# Side-chain requirements of a nanobody against an ArsR family regulator

A protein surface that mixes charged and nonpolar groups poses an awkward chemical problem: a binder must cover the nonpolar patches without stripping water from charges it cannot pair. The site considered here, on a bacterial DNA-binding transcriptional regulator of the ArsR family, was of this kind, with acidic, basic and aliphatic side chains spread over helices, loops and strands.

Target sequence: MTGTDISIVFAALADPTRLALIETLSDGESRSIVVLSQNGSITRQAVTKHLSVLEQARLVERERVGRESRFRLHPAPLVDARAYLATVSSQWDDALQRLRRFVED

Starting nanobody (VHH) sequence: EVQLLESGGGEVQPGGSLRLSCAASGFTFSSYPMSWYRQAPGKQREWVSHITHTGFTLYAESVKGRFTISRDNAKNTLYLQMSSLRAEDTAVYYCARRGSIFLRSEDVWGQGTLVTVKP

Folding the sequences together gives this model.
Amino acid sequence: MTGTDISIVFAALADPTRLALIETLSDGESRSIVVLSQNGSITRQAVTKHLSVLEQARLVERERVGRESRFRLHPAPLVDARAYLATVSSQWDDALQRLRRFVED
Amino acid sequence: EVQLLESGGGEVQPGGSLRLSCAASGFTFSSYPMSWYRQAPGKQREWVSHITHTGFTLYAESVKGRFTISRDNAKNTLYLQMSSLRAEDTAVYYCARRGSIFLRSEDVWGQGTLVTVKP
């Protein structure tokens, strides 16, 4: 089984700032920390720390462009997280179908 | 059907201002991040600005401080306020809802609106 620890992915997503960073990268563009820190609500140091957490969860990839590091969304862990939630939802639907048949006798 | 329709382009003098609008339909506009791109004659399309569904904004370094992206979710409309325009800002400007694997959505582009800054 590929080494996606889904708990690590969900833990990385459980922060408003990290969710915002994912959304800013969701268009597939790679961006530098300078660009990602343009909104002054958080420091460049905090953005760097959040990107490290996302990188450890493999949600972002670091790229070297000359002397600059840029970050791009790596969507595979998000696909895994969605698949996990879909599985749980499907199990719930099956349980509701069995209850419905019981009530409709 | 998902549609994006830009308007507000035209000719301006250097230092002038324009406001671009993008009317969106066929999807829940408030749930999606939106972007502006531009393509100058003979150049590749380049990213200009991005706004998240919660209102965080990003700008290409070439336009930071001169352009302001905004959205009005009640009117399903994306805006780009352009100020201190320069000759290098001359381009066709495109509104975009970029695709997301998470939402299983495809890229949607508007038809573009031409901005010409006369030298």
């Amino acid at each position: 089984m590929t080494g996606t620890d889904i708990s690590i992915v969900f833990a990385a997503l459980a922060d408003p700032t990290r969710l915002a960073l994912i959304e800013t990268l969701s268009d597939g563009e790679s961006r530098s920390i300078v660009v990602l820190s343009q909104n002054g609500s958080i420091t460049r140091q905090a953005v760097t720390k959040h990107l490290s957490v996302l990188e450890q969860a493999r949600l972002v990839e670091r790229e070297r462009v000359g002397r600059e590091s840029r970050f791009r969304l790596h969507p595979a862990p998000l696909v895994d997280a969605r698949a996990y939630l879909a599985t749980v939802s499907s199990q719930w639907d099956d349980a509701l179908q069995r209850l419905r048949r019981f009530v409709e006798d | 059907e998902v549609q994006l329709l830009e308007s507000g382009g035209g000719e301006v003098q250097p230092g002038g201002s324009l406001r671009l609008s993008c009317a969106a339909s066929g999807f829940t506009f408030s749930s999606y991040p939106m972007s502006w791109y531009r393509q100058a004659p003979g150049k590749q399309r380049e990213w200009v600005s991005h706004i998240t569904h919660t209102g965080f904004t990003l700008y290409a370094e070439s336009v930071k401080g001169r352009f302001t992206i905004s959205r009005d979710n009640a009117k399903n409309t994306l805006y780009l306020q352009m100020s201190s325009l320069r000759a290098e800002d001359t381009a066709v400007y495109y509104c975009a809802r970029r695709g997301s694997i998470f939402l299983r959505s495809e890229d949607v582009w508007g038809q573009g609106t031409l901005v010409t800054v006369k030298p």

All structures and effects were computed from comparisons of predicted complexes, and none was measured. Each variant was made from the running best, initially the starting design, and judged against it. Residues are numbered sequentially along each chain, not by an antibody scheme.

## CDR1 and the CDR2 face

The predicted affinity of the S35I variant for the target decreased. Binder Ser35, in CDR1, had only grazed target Asp27, and with isoleucine there the complex could not be modelled reliably. A branched hydrocarbon may have been too bulky for a position so near a carboxylate.

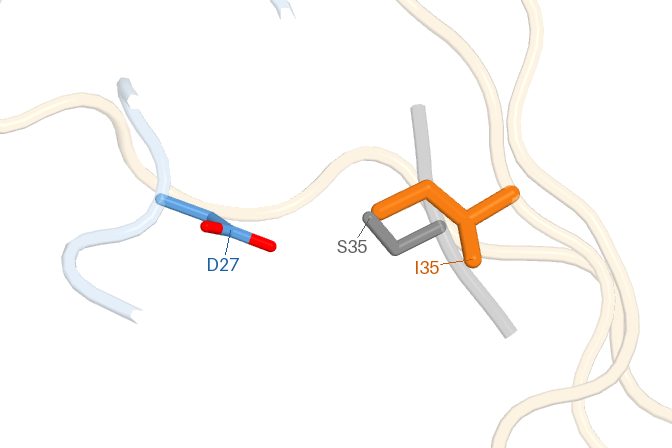
S35I beside target Asp27, with the old side chain in gray, the new one in orange and the target in blue. Each close-up shows one of several predicted models, with close polar atoms joined by dashes; the description keeps to bonds found in a majority of the models.

The Y59I variant was predicted to bind about as well as the running best, and was not retained. Binder residue 59 hydrogen-bonded to target Gln38 through its backbone both before and after, which probably explained why the ring was dispensable. Binder Glu61 also gained a hydrogen bond to the same glutamine, with no evident net benefit.

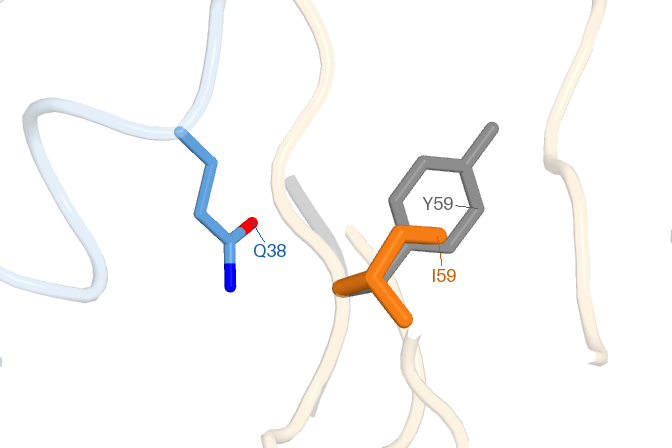
Y59I with target Gln38.

For F56S, the modelled interface was likely far worse than that of the running best. Binder Phe56, in CDR2, had made only glancing contact with target Asn39, yet the serine variant had no dependable binding pose. So light a contact did not explain so large a loss, although the ring may have helped to seat the loop.

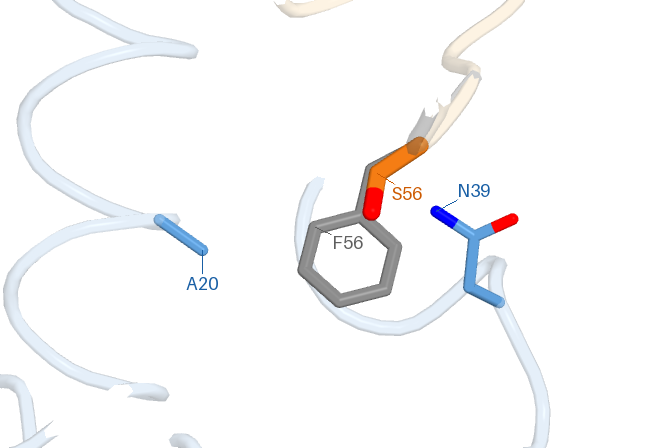
F56S laid onto the earlier design's pose, with target Ala20 and Asn39.

## The CDR3 loop and the contacts around target Glu23

The computed affinity of the S100I variant increased. Binder Ser100 had no stable target contact, and isoleucine merely brushed target Ser26. The gains appeared at neighbouring Ile101, which formed a backbone-to-backbone hydrogen bond with target Ser26 and packed against target Gly28 and Leu73. Binder His50, Leu58 and Phe102 lost contacts with target Asp27, Arg31 and Arg82, respectively. The β-branched residue plausibly favored an extended loop shape that presented its neighbour better. S100I was carried forward.

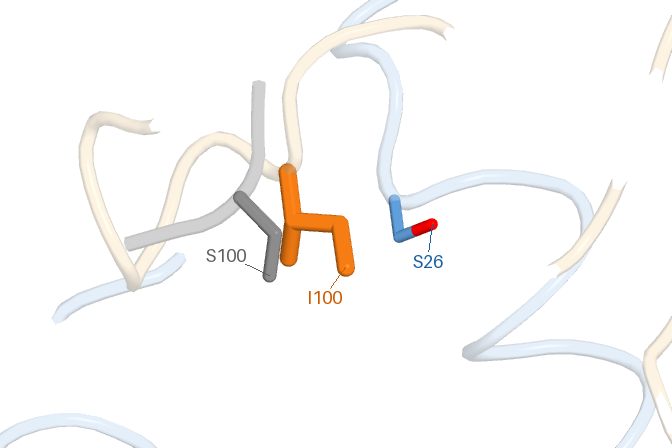
S100I with target Ser26.

The F102L variant was expected to bind less well. Binder Phe102 had rested on the nonpolar patch of target Leu73, Pro75 and Leu78, whereas leucine reached only Leu78. Binder Pro33 and His50 also lost their packing against target Glu23 and Thr24. The penalty may therefore have reflected a wider shift in seating, beyond the loss of the ring itself.

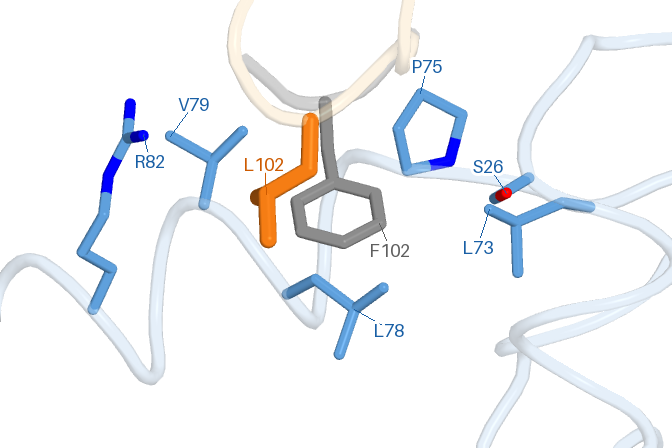
F102L with target residues including Leu73, Pro75 and Leu78.

With L103Q, the predicted interface was likely as good as that of the running best, which stayed unchanged. Binder Leu103 had packed against target Arg82, which glutamine scarcely reached. Elsewhere, some contacts with target Glu23 and Thr24 gave way to others with Asp27 and Arg31, including a hydrogen bond from binder His50 to the aspartate. These changes apparently cancelled.

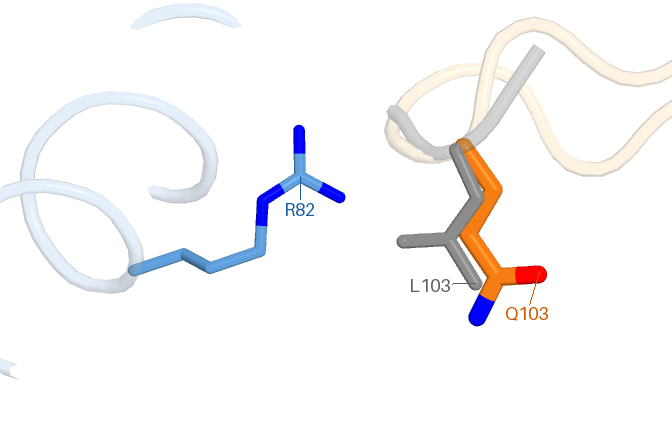
L103Q with target Arg82.

Predicted affinity was maintained in the H53T variant, which was not kept. Threonine at this CDR2 position reproduced the histidine's packing against target Glu23, along with both the backbone and side-chain hydrogen bonds, although binder Pro33 lost touch with that glutamate. A small hydroxyl donor seemed able to stand in for the imidazole.

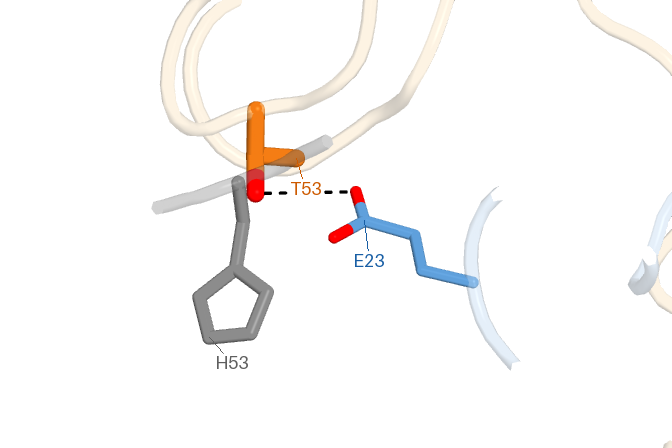
H53T with target Glu23.

The F102S variant was modelled as binding about equally well, leaving the running best in place. Serine gave up the ring's contacts with target Leu73, Pro75 and Leu78, and binder Ile101 lost much of its hold. However, binder Ser35 gained a hydrogen bond to target Asp27, while binder Tyr37 and Trp47 packed against target Glu29. The nanobody appeared to compensate by settling toward the acidic loop, as it had not done with leucine.

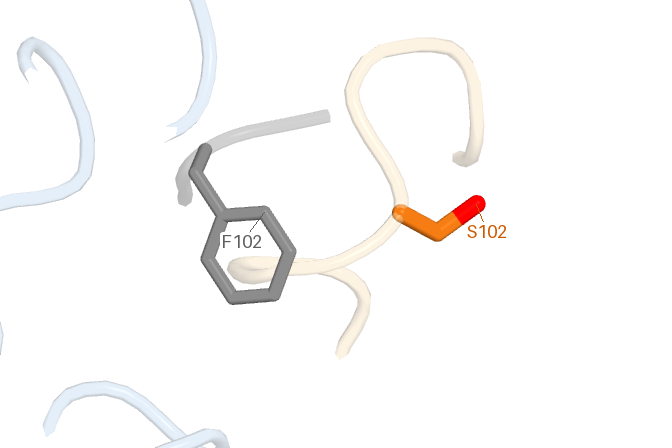
F102S with the old binder laid onto the new pose and no target residue close enough to be drawn.

The computed interface for L103H was likely on a par with that of the running best, and leucine was retained. Histidine lost the packing against target Arg82 and found no lasting partner. Contacts elsewhere moved from target Ala20, Ser26 and Gly28 to Asp27, Glu29 and Leu78. Together with L103Q, this suggested that binder position 103 contributed little that could not be replaced.

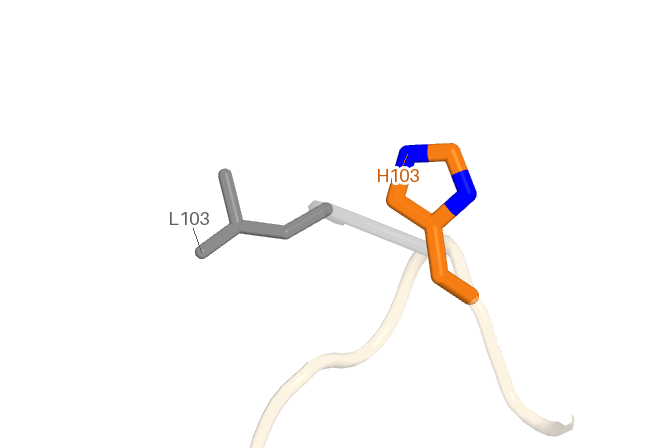
L103H with the old binder laid onto the new pose and no target residue near enough to appear.

## CDR2 along the target helices

The T52Y variant's predicted affinity fell. Binder Thr52 had packed against target Glu23; tyrosine kept that contact and added packing and a hydrogen bond to target Thr24. Despite further gains at the acidic loop, binder His53 lost its backbone hydrogen bond to target Glu23, and binder Pro33 and His50 lost their packing. The large ring probably made its own contacts by displacing those of its neighbours.

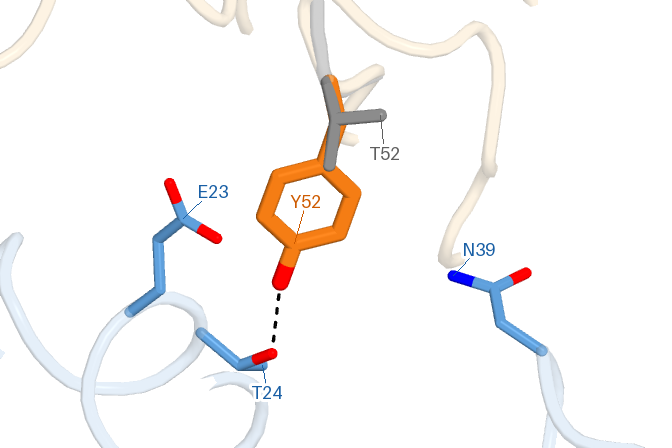
T52Y with target Glu23, Thr24 and Asn39, the old binder laid onto the new pose.

The F56W variant was predicted to bind the target better. In the running best, binder Phe56 lay against target Ala20, Thr24 and Asn39. Tryptophan kept Ala20 and Asn39 and exchanged Thr24 for Leu21 and Ile42, while binder His50 also lost contact with target Thr24. The broader indole presumably buried more nonpolar surface by reaching these aliphatic side chains. F56W joined S100I in the running best.

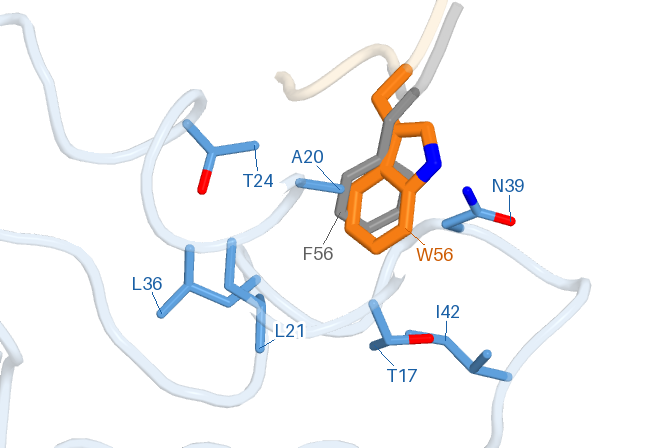
F56W with target residues including Ala20, Leu21, Thr24, Asn39 and Ile42.

For T52N, the modelled interface was likely equal to that of the running best, and the mutation was not adopted. Asparagine packed against target Glu23 as threonine had, and binder His50 regained target Thr24. Set beside the tyrosine result, this suggested that binder position 52 suited compact polar side chains.

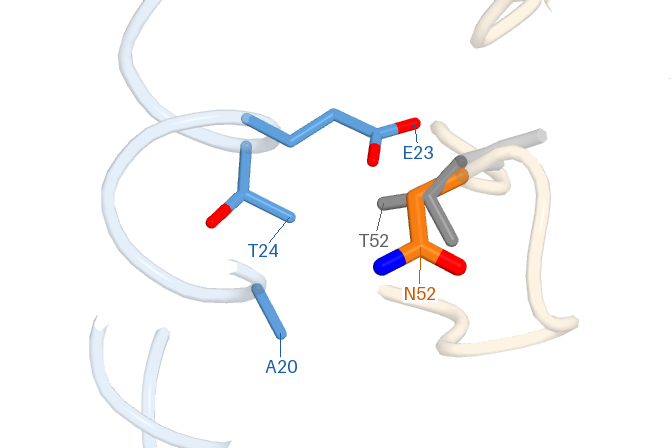
T52N with target Ala20, Glu23 and Thr24.

The expected affinity of the L58H variant was essentially unchanged, as was the running best. Histidine preserved the packing of binder Leu58 against target Thr24 and Val35 and extended it to Leu36. Binder His50 recovered target Thr24, but binder Trp56 lost target Leu21. Position 58 did not appear to require a purely hydrocarbon side chain.

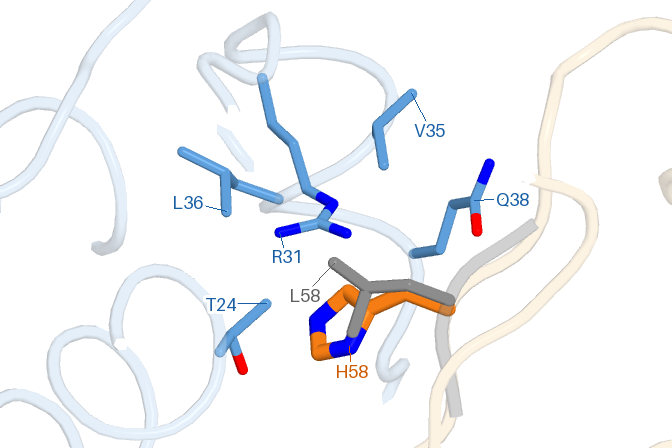
L58H with target Thr24, Arg31, Val35, Leu36 and Gln38.

## The target's acidic loop and its flanking helices

The R98A variant was predicted to bind far worse. Binder Arg98, in CDR3, had lain against target Asp27 and formed a salt bridge with target Glu29; with alanine, no credible arrangement of the complex emerged. The mutation removed both reach and positive charge, which probably left the acidic loop without its main partner.

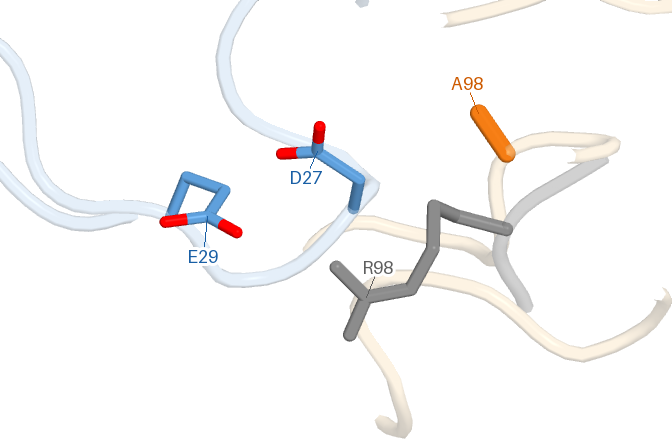
R98A laid onto the earlier design's pose, with target Asp27 and Glu29.

With W56N, the computed interface was likely worse than that of the running best. Binder Trp56 had spanned target Ala20, Leu21, Asn39 and Ile42, whereas asparagine only just reached Asn39. A short amide presumably could not cover the largely nonpolar surface that the indole had shielded from water.

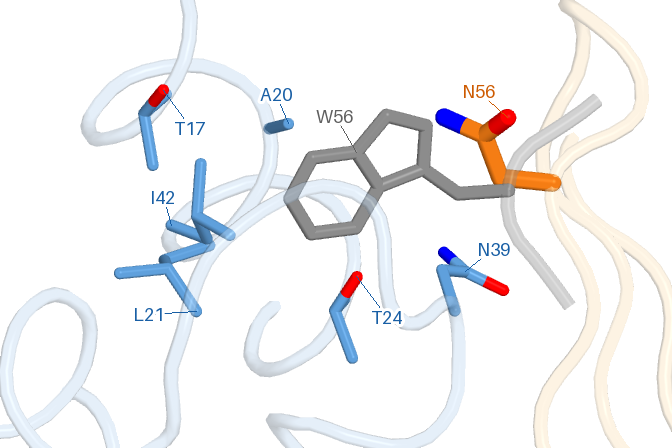
W56N with target residues including Ala20, Leu21, Asn39 and Ile42.

Modelled affinity decreased in the S35Y variant. Tyrosine packed against target Asp27, which serine had hardly touched, but binder Arg98 lost its own contact with that aspartate. Binder Tyr37 lost its hydrogen bond to target Glu29 and binder Trp47 its packing against target Val35, although binder His50 regained target Thr24. As with isoleucine, added bulk at binder position 35 seemed to crowd the interface.

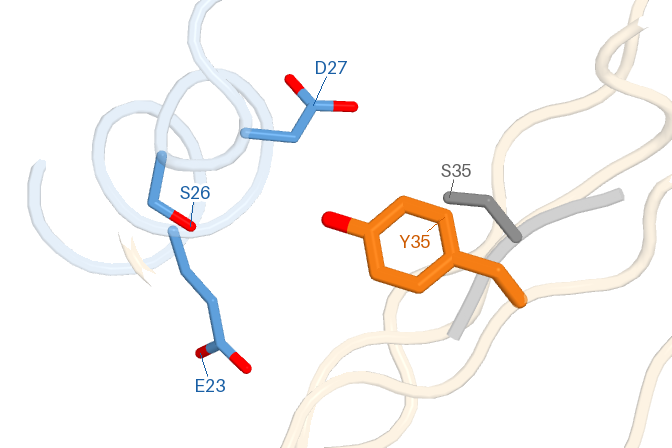
S35Y with target Glu23, Ser26 and Asp27.

The W56V variant was expected to bind much more weakly. Where the indole had covered target Ala20, Leu21, Asn39 and Ile42, valine left the nanobody without a well-defined pose. Taken with serine and asparagine, this implied that binder position 56 needed the size and flat face of an aromatic ring, and that nonpolar character alone was insufficient.

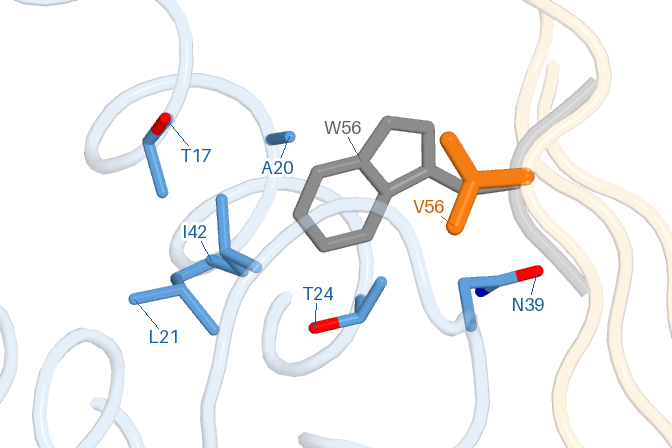
W56V laid onto the earlier design's pose, with target residues including Ala20, Leu21, Asn39 and Ile42.

For L58T, the predicted interface was likely better than that of the running best. Threonine kept the leucine's packing against target Thr24 and Val35, and binder His50 regained target Thr24. That contact had also returned in variants that brought no benefit, so the contacts did not fully explain the gain. A smaller, β-branched residue may simply have fitted more easily. L58T was carried forward.

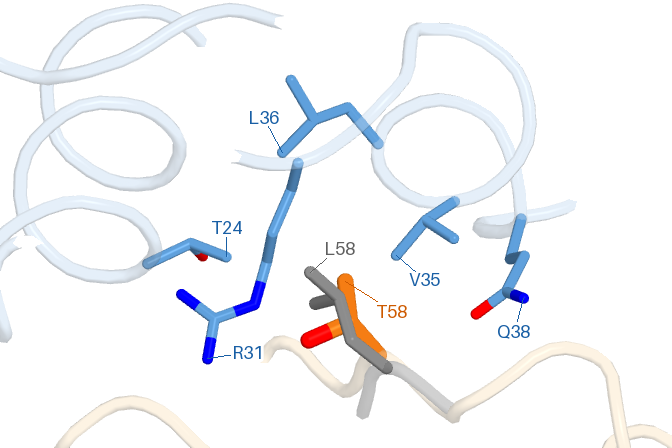
L58T with target Thr24, Arg31, Val35, Leu36 and Gln38.

The predicted affinity of the H53E variant dropped sharply. Binder His53 had packed against target Glu23 and hydrogen-bonded to it through both backbone and side chain, but the glutamate variant could not be placed with confidence. Unlike histidine or threonine, a carboxylate cannot donate a hydrogen bond, and it probably also repelled the target's glutamate.

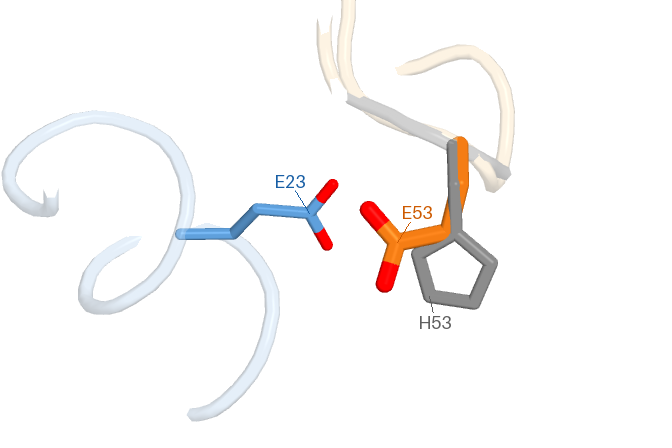
H53E laid onto the earlier design's pose, with target Glu23.

## The interface as a whole

The best design overall combined S100I, F56W and L58T. It was predicted to bind far better than the starting nanobody, and its interface was modelled with confidence.

Final sequence: EVQLLESGGGEVQPGGSLRLSCAASGFTFSSYPMSWYRQAPGKQREWVSHITHTGWTTYAESVKGRFTISRDNAKNTLYLQMSSLRAEDTAVYYCARRGIIFLRSEDVWGQGTLVTVKP

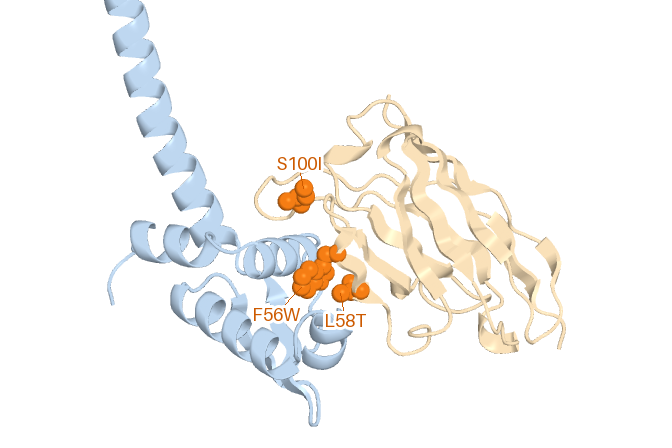
The whole final complex, with the target in pale blue, the binder in pale orange and the side chains that differ from the start as orange spheres.

The predictions favored an interface carried chiefly by three binder positions. Position 98 called for arginine, lying against target Asp27 and pairing with target Glu29. Position 53 called for a hydrogen-bond donor, either histidine or threonine, facing target Glu23. Position 56 called for a large aromatic ring over target Ala20 and Asn39, with tryptophan the best of those tried.

Around these anchors, the predictions favored threonine at binder position 58, against target Thr24 and Val35, and isoleucine at position 100, which seemed to act by bringing binder Ile101 onto target Ser26, Gly28 and Leu73. Binder positions 59 and 103 tolerated the replacements tried. Binder Phe102 covered a nonpolar patch but gave no simple rule, since serine was tolerated there and leucine was not.

The changes to avoid, by the same predictions, were an acidic residue at binder position 53, truncation of binder Arg98, a small side chain at position 56, and added bulk at positions 35 and 52. At those two sites, compact polar residues were favored, apparently because larger ones disturbed the contacts made by their neighbours.